# Fitting a minibinder to ribose-5-phosphate isomerase A

The site considered here, on ribose-5-phosphate isomerase A from Bacillota, poses a problem of mixed chemistry. Its strands present isoleucine, leucine and phenylalanine side chains right beside lysine, aspartate and glutamate. A binder has to cover the greasy groups while accommodating charges that are costly to take out of water.

The target sequence: MLCLKNGLEVLPTSDISHISIAFDGCDEVDEQFCALKSAGGIHTKEKLIAQMAEEYILLIDTTKLVQSLTFKHPVVLEVLEDAFSYVEKRIRELGGKVVARTSAAKDGMTISDNGHLLLDAYFQNVNDVIALETSLKGIAGVIETSLFTNVVTKIIISDDQDIKIMSKK

The starting binder, 73 residues long: MDEIIDELEKSLDGGYMSKEQFQQLVRVIAKHVKSDEQFDYLYEVGKAVAEKYWSGDPDYVSMINNIENLRPN

Folding the sequences together gives this model.
Amino acid sequence: MLCLKNGLEVLPTSDISHISIAFDGCDEVDEQFCALKSAGGIHTKEKLIAQMAEEYILLIDTTKLVQSLTFKHPVVLEVLEDAFSYVEKRIRELGGKVVARTSAAKDGMTISDNGHLLLDAYFQNVNDVIALETSLKGIAGVIETSLFTNVVTKIIISDDQDIKIMSKK
Amino acid sequence: MDEIIDELEKSLDGGYMSKEQFQQLVRVIAKHVKSDEQFDYLYEVGKAVAEKYWSGDPDYVSMINNIENLRPN
């Protein structure tokens, strides 16, 4: 078996195509098992891991579970540097507002560990989360988004008194 | 609660989680165990997982000790 984290990597991710189980957190997840992950800028690797996993389980506190995603957190996109202006335009056409993650060295924009731009896109009044993810991923130059729509299989919700387990059918 | 411990055990067959996520999961499980027998199950699974993934980590011994220290009074 593999250890893929914390410097105890048994096999590189590039050498595997299947994971039995992966655990993760999120900023928000809804009752349709769609999750938004807005911190860290590592969502491209996180989603790759989630797709390789038979089980992708979110461990959260009660504040992260909502009936439908509210989008109070941004959708983060990993984007080819050459595509910045085009992607920004397409996000605006979808009703989003791009806010740059600032870095003084990169025209005010943060670069991912993969060498690509990280963009925060804020959306309001999203009626169809799956359609939004599909639209965003369809833009030339977008590598990956932080919307996780078809990968979460279980949510473990814990507070001081109780634990709740939700499994996707 | 056995369901969650079973899921943690499944990581021995091919898993992905950080040390922090592992520690959080173990704390969550330990808080809700119903018996010493269920805690013993958590401990044995948690120890096996930690050994497989972090036996060479400087924090390994403390990770194992921290699991046992979660046993309810």
């Amino acid at each position: 078996m593999l250890c893929l984290k914390n410097g105890l990597e048994v096999l590189p991710t590039s050498d595997i195509s299947h994971i039995s189980i992966a655990f993760d957190g999120c900023d928000e997840v809804d009752e349709q098992f769609c999750a938004l992950k807005s911190a860290g800028g590592i969502h491209t690797k996180e989603k790759l891991i989630a797709q390789m996993a038979e089980e992708y389980i979110l461990l959260i506190d009660t504040t992260k579970l909502v009936q439908s995603l509210t989008f109070k957190h941004p959708v983060v996109l990993e984007v080819l540097e050459d595509a910045f202006s085009y992607v920004e335009k397409r996000i605006r056409e979808l009703g989003g507002k791009v806010v740059a993650r600032t870095s003084a060295a990169k025209d005010g924009m943060t670069i991912s560990d993969n060498g690509h731009l990280l963009l925060d896109a804020y959306f309001q009044n999203v009626n169809d989360v799956i359609a939004l993810e599909t639209s965003l991923k369809g833009i030339a130059g977008v590598i990956e988004t932080s919307l996780f729509t078809n990968v979460v299989t279980k949510i473990i919700i814990s507070d001081d008194q109780d634990i709740k387990i939700m499994s996707k059918k | 609660m056995d369901e969650i411990i079973d899921e943690l055990e499944k990581s021995l067959d091919g898993g992905y989680m950080s040390k922090e996520q592992f520690q959080q999961l173990v704390r969550v499980i330990a808080k809700h165990v119903k018996s010493d027998e269920q805690f013993d199950y958590l401990y044995e699974v948690g120890k096996a997982v930690a050994e497989k993934y972090w036996s060479g980590d400087p924090d390994y011994v403390s990770m194992i000790n921290n699991i046992e220290n979660l046993r309810p009074n």

The binder meets the target mainly through helix 1, helix 2 and the loop between them. Each candidate makes one swap in the template, meaning the best design so far, and is compared with it. All structures and binding changes here come from computation, and none has been measured.

## E7L

Replacing the binder's E7 with leucine makes predicted binding much stronger. In helix 1, the glutamate lies against the target's I21, I57 and K154, forming a salt bridge with the lysine. Leucine gives up that bridge but keeps all three neighbours, and the binder's E3 now touches target I165.

The likely explanation is that two isoleucines and the hydrocarbon stem of a lysine make a mostly nonpolar setting, where a salt bridge poorly repays the cost of sheltering a carboxylate. E7L enters the template.

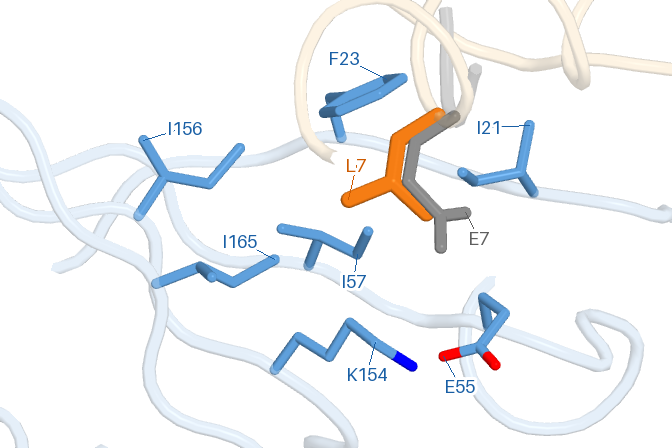
E7L beside target I21, I57 and K154, with the old side chain in gray, the new one in orange and target residues in blue. In every panel, a dashed line is a polar contact in that particular model; only those that persist from model to model count as bonds in the text.

## Y53I

With Y53I in helix 3, predicted binding is essentially unchanged. The tyrosine only grazes the target's G7, L8 and E9, and isoleucine just brushes target V10. Neither seems to contribute much, and the template keeps Y53.

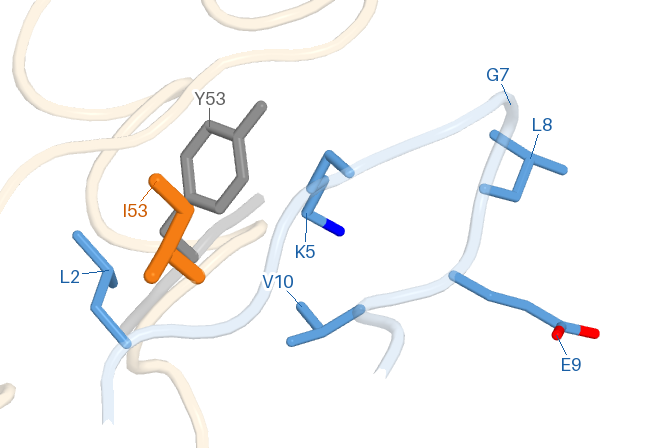
Y53I with target G7, L8, E9 and V10.

## K19H

K19H, in helix 2, comes out level by the score. The lysine's faint contact with target N6 disappears, and histidine finds no lasting partner. There is little here to lose, and the swap is set aside.

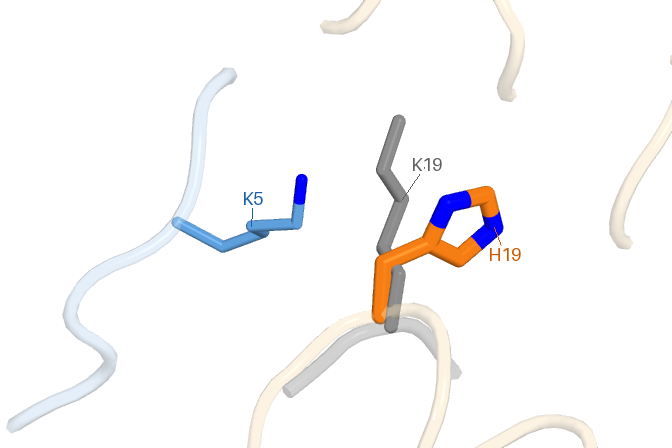
K19H and target K5.

## D13E

Lengthening the binder's D13 to glutamate leaves predicted binding about where it is. At the end of helix 1, D13 makes a backbone hydrogen bond to target S20, whereas E13 hardly reaches that serine. The bond appears dispensable, though D13 stays.

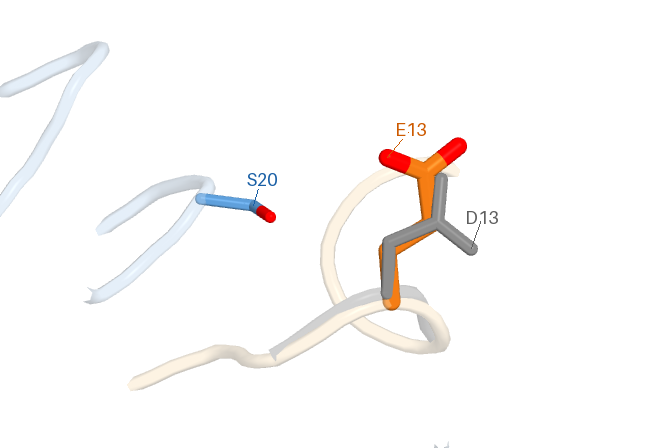
D13E next to target S20.

## K52E

The charge reversal K52E in helix 3 has no clear effect on predicted binding. Lysine skims the target's V10, and glutamate skims its K5, G7 and L8 without forming a salt bridge. Such glancing contacts probably make the sign of the charge unimportant, and K52 remains.

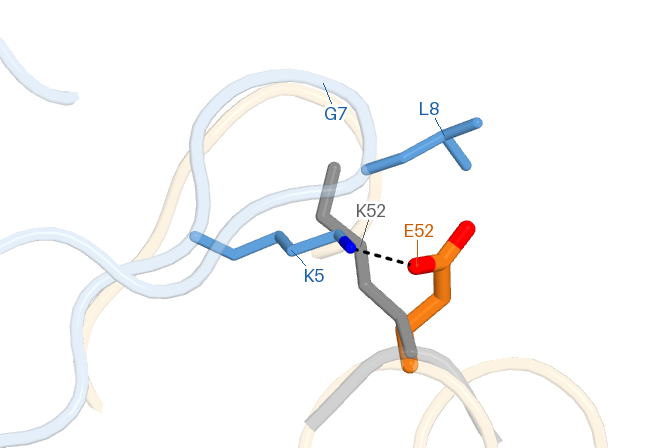
K52E with target K5, G7 and L8.

## Q21E

Q21E is neither superior nor inferior by the score. In helix 2, the glutamine rests against target D24 and hydrogen-bonds to it. Glutamate keeps the contact but replaces the bond with two negative charges close together. Elsewhere, binder Y16 picks up target M1, and binder K10 loses its salt bridge to target E54.

The contacts would suggest a penalty, so they do not explain the tie. The template retains Q21.

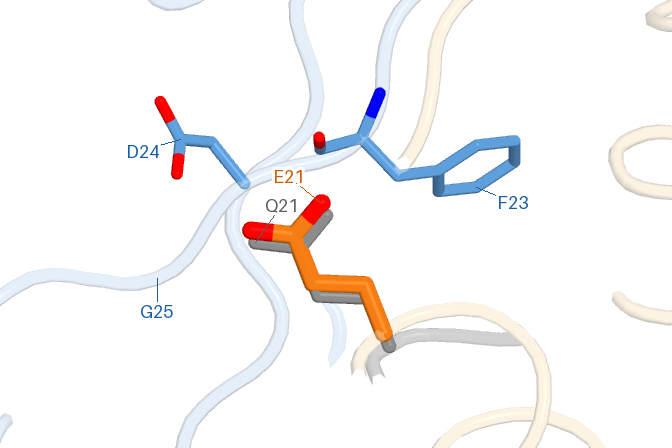
Q21E near target F23, D24 and G25.

## I29Y

Predicted binding is much weaker when the binder's I29 becomes tyrosine. This helix 2 isoleucine only brushes target I163, and tyrosine holds no stable contact with the target at all.

The wider changes are more telling. Along the same helix, Q21 loses its hydrogen bond to target D24, K31 its salt bridge to target D160, and H32 its hydrogen bond to the backbone of target D159. New contacts, from binder E3 to target K154 and from binder Q21 to target F23 and L59, do not compensate. The bulky ring plausibly disturbs how helix 2 sits, and the swap is dropped.

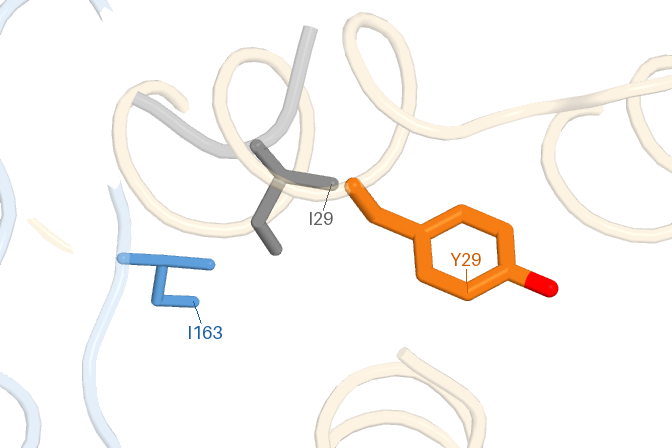
I29Y and target I163.

## I29L

Leucine at the same position, I29L, gives about the same predicted binding as the template. Like isoleucine, it makes only light contact with target I163. Taken with the tyrosine result, this suggests that the position needs a modest aliphatic side chain, with the branching pattern mattering little. I29 stays.

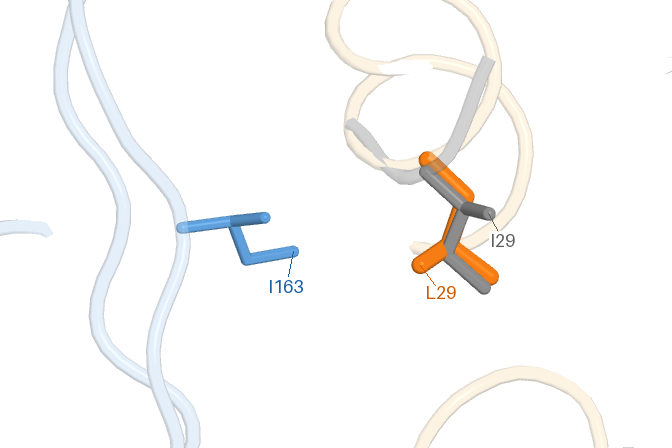
I29L beside target I163.

## G14H

G14H, in the loop after helix 1, makes no real difference by the score. The glycine forms backbone-to-backbone hydrogen bonds with the target's S20 and I21. Histidine keeps the bonding to S20 but loses it to I21, while binder K10 lets go of target S20 and E54. The loop evidently tolerates a side chain here without benefiting, so glycine is kept.

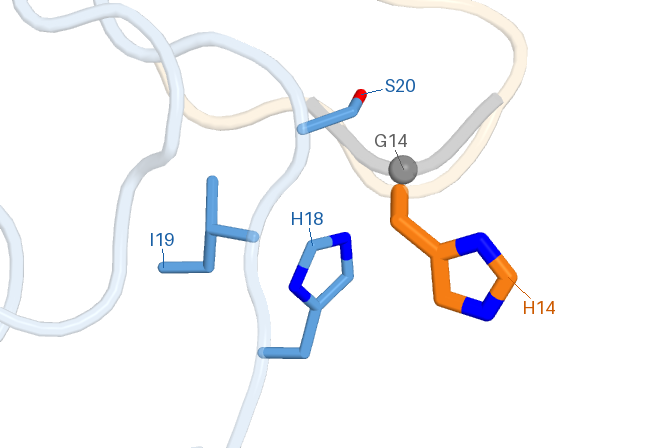
G14H with target H18, I19 and S20.

## H32K

Swapping the binder's H32 for lysine weakens predicted binding. From helix 2, the histidine hydrogen-bonds to the backbone of the target's D159 and D162 and lies against D162 and I163. Lysine retains only the I163 contact. Binder K31 also shifts its packing from target D160 to I163, while binder I4 loses target I163 and binder Q21 loses its bond to target D24.

A positive charge might seem ideal beside so many aspartates. The result suggests that this spot instead rewards a compact ring that holds polar atoms in place for the backbone. H32 is retained.

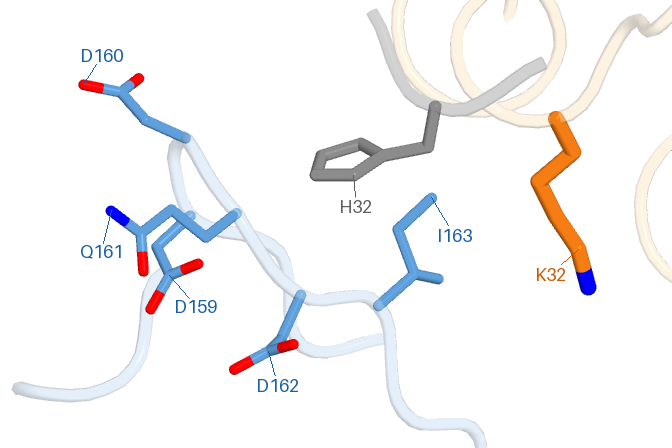
H32K along the target's D159 to I163 segment.

## I4V

Trimming the binder's I4 to valine leaves predicted binding much the same. In helix 1, isoleucine sits against target I163; valine does too, and also meets target I165. The salt bridge from binder K10 to target E54 lapses. Either small branched side chain appears to suit this greasy patch, and I4 stays.

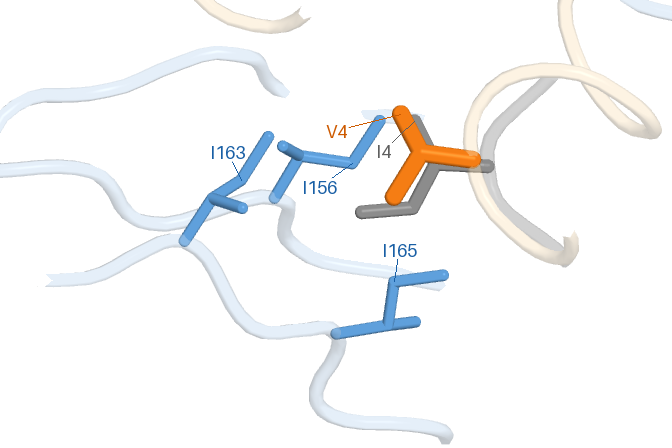
I4V with target I156, I163 and I165.

## Q21M

Q21M is superior by the score. The glutamine engages only target D24, through packing and a hydrogen bond. Methionine sacrifices the bond but lies across the target's F23, D24 and L59. Binder K10 again loses its bridge to target E54.

A flexible nonpolar side chain probably gains more by covering the phenylalanine and leucine than the amide gains from its hydrogen bond. That would also fit the indifference to glutamate here. M21 joins L7 in the template.

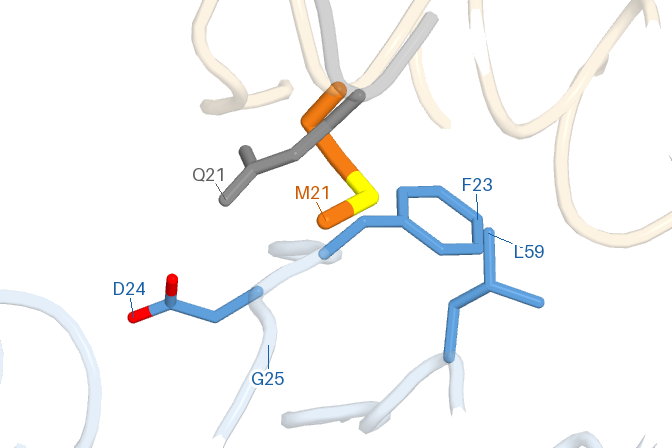
Q21M against target F23, D24 and L59.

## L8F

Enlarging the binder's L8 to phenylalanine does not appreciably move predicted binding. Both helix 1 side chains merely graze target F23, so the added ring brings no new packing against the target. The leucine is kept.

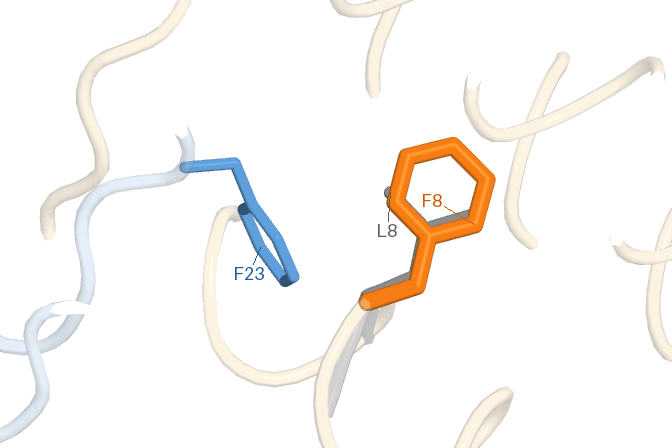
L8F and target F23.

## M17I

The loop swap M17I ties with the template by the score. Methionine and isoleucine both rest on target F23. Binder I4 gains target I165 and binder L7 gains target F23, while binder G14 trades a backbone bond to target I21 for one to S20, and binder Y53 leaves target V10. Either hydrophobic residue seems to cover the ring adequately, and M17 remains.

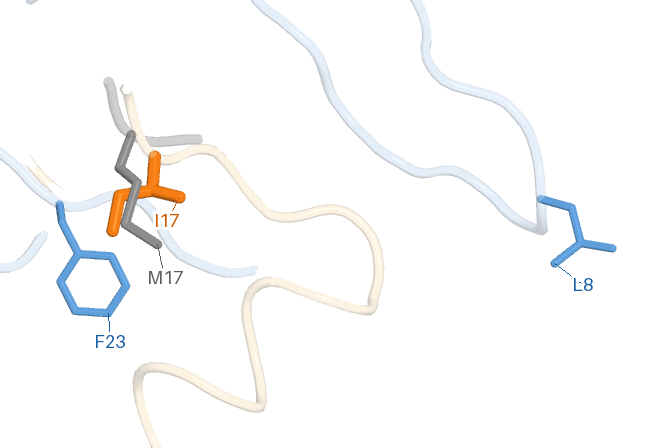
M17I with target L8 and F23.

## M21I

With M21I, predicted binding holds roughly steady. Isoleucine keeps methionine's contacts with target F23 and D24 but misses L59, while binder Y16 and V28 pick up target L4 and S158, respectively. Nonpolar cover of F23, which both residues supply, may matter more than the exact shape. Methionine stays in the template.

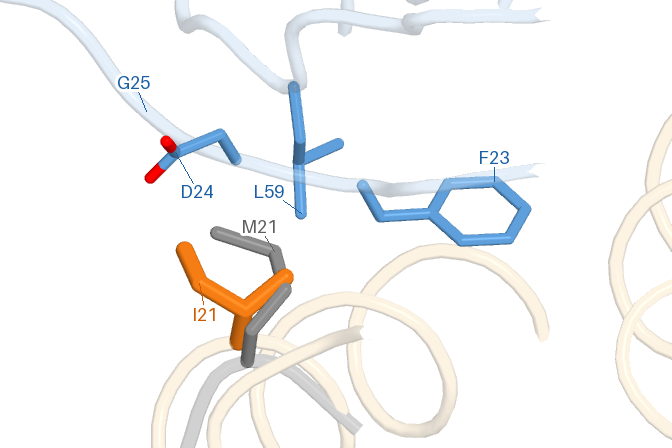
M21I near target F23, D24 and L59.

## K52M

K52M is on a par with the template by the score. Where lysine barely reaches target V10, methionine settles against target K5 and G7 and makes a backbone hydrogen bond to K5. Other contacts reshuffle: binder K10 regains target E54, for example, while binder D13 loses its bond to target S20. The added contact at helix 3 brings no net benefit, and the swap is not adopted.

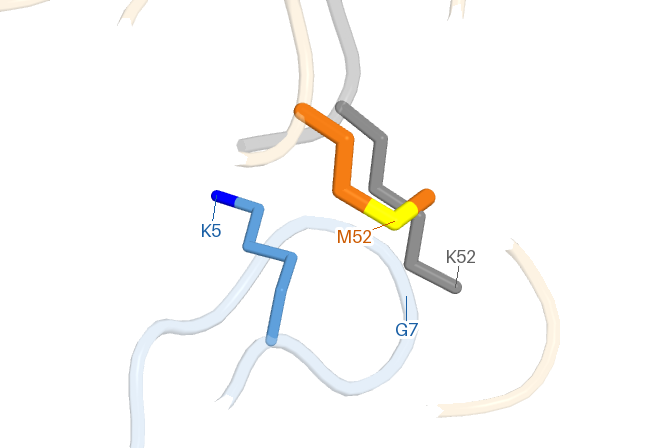
K52M beside target K5 and G7.

## K19D

Reversing the charge with K19D leaves predicted binding effectively unaltered. The lysine has no persistent target partner in this template, and aspartate only skims target N6. The bridge from binder K10 to target E54 reappears without a payoff. As with histidine, the position seems too peripheral to matter, and K19 is kept.

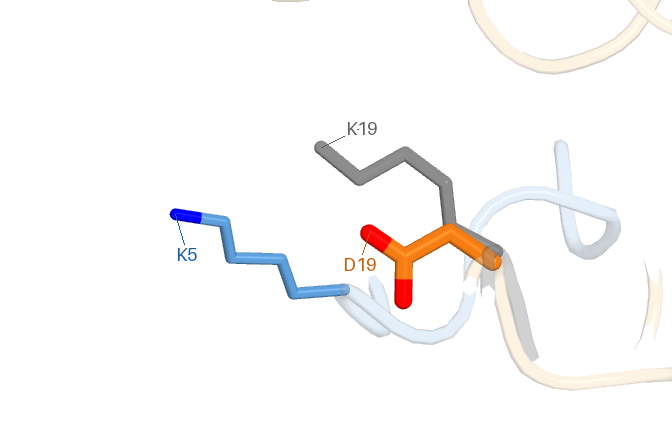
K19D and target K5.

## The design with E7L and Q21M

The best design overall carries E7L and Q21M. Its predicted binding is much stronger than that of the starting binder, and its interface is modelled with confidence.

Its sequence: MDEIIDLLEKSLDGGYMSKEMFQQLVRVIAKHVKSDEQFDYLYEVGKAVAEKYWSGDPDYVSMINNIENLRPN

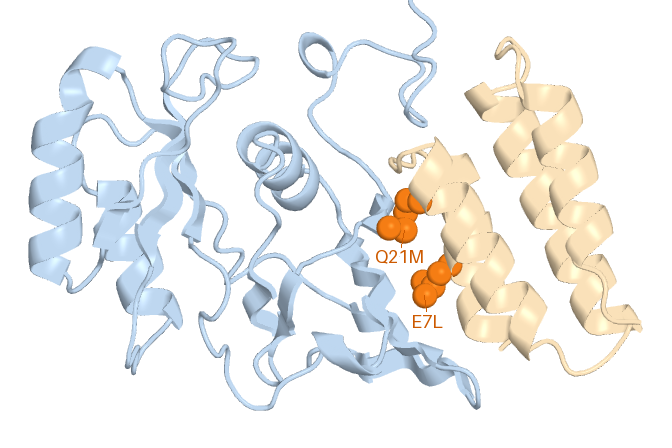
The final complex, with the target in pale blue, the binder in pale orange and the side chains that differ from the start as orange spheres.

## What this target wants

The predictions favor nonpolar side chains over the target's hydrophobic strand residues, even at the price of a salt bridge or hydrogen bond. Binder position 7 does best with leucine, against target I21, I57 and K154. Position 21 suits methionine or isoleucine over target F23, as does position 17, and position 4 takes isoleucine or valine against target I163.

Binder Y16 pairs its backbone with target I21 and F23, while L25 and V28 add hydrophobic packing, though no swap tests these three. At the acidic end of the site, the predictions favor histidine at position 32, bonded to the backbone of target D159 and D162.

They disfavor lysine at 32 and tyrosine at 29, where isoleucine or leucine fits: a residue with little direct contact can still matter greatly. The swaps tried at peripheral positions 19, 52 and 53 offer no predicted gain, and the salt bridge from binder K10 to target E54 comes and goes without tracking the outcome.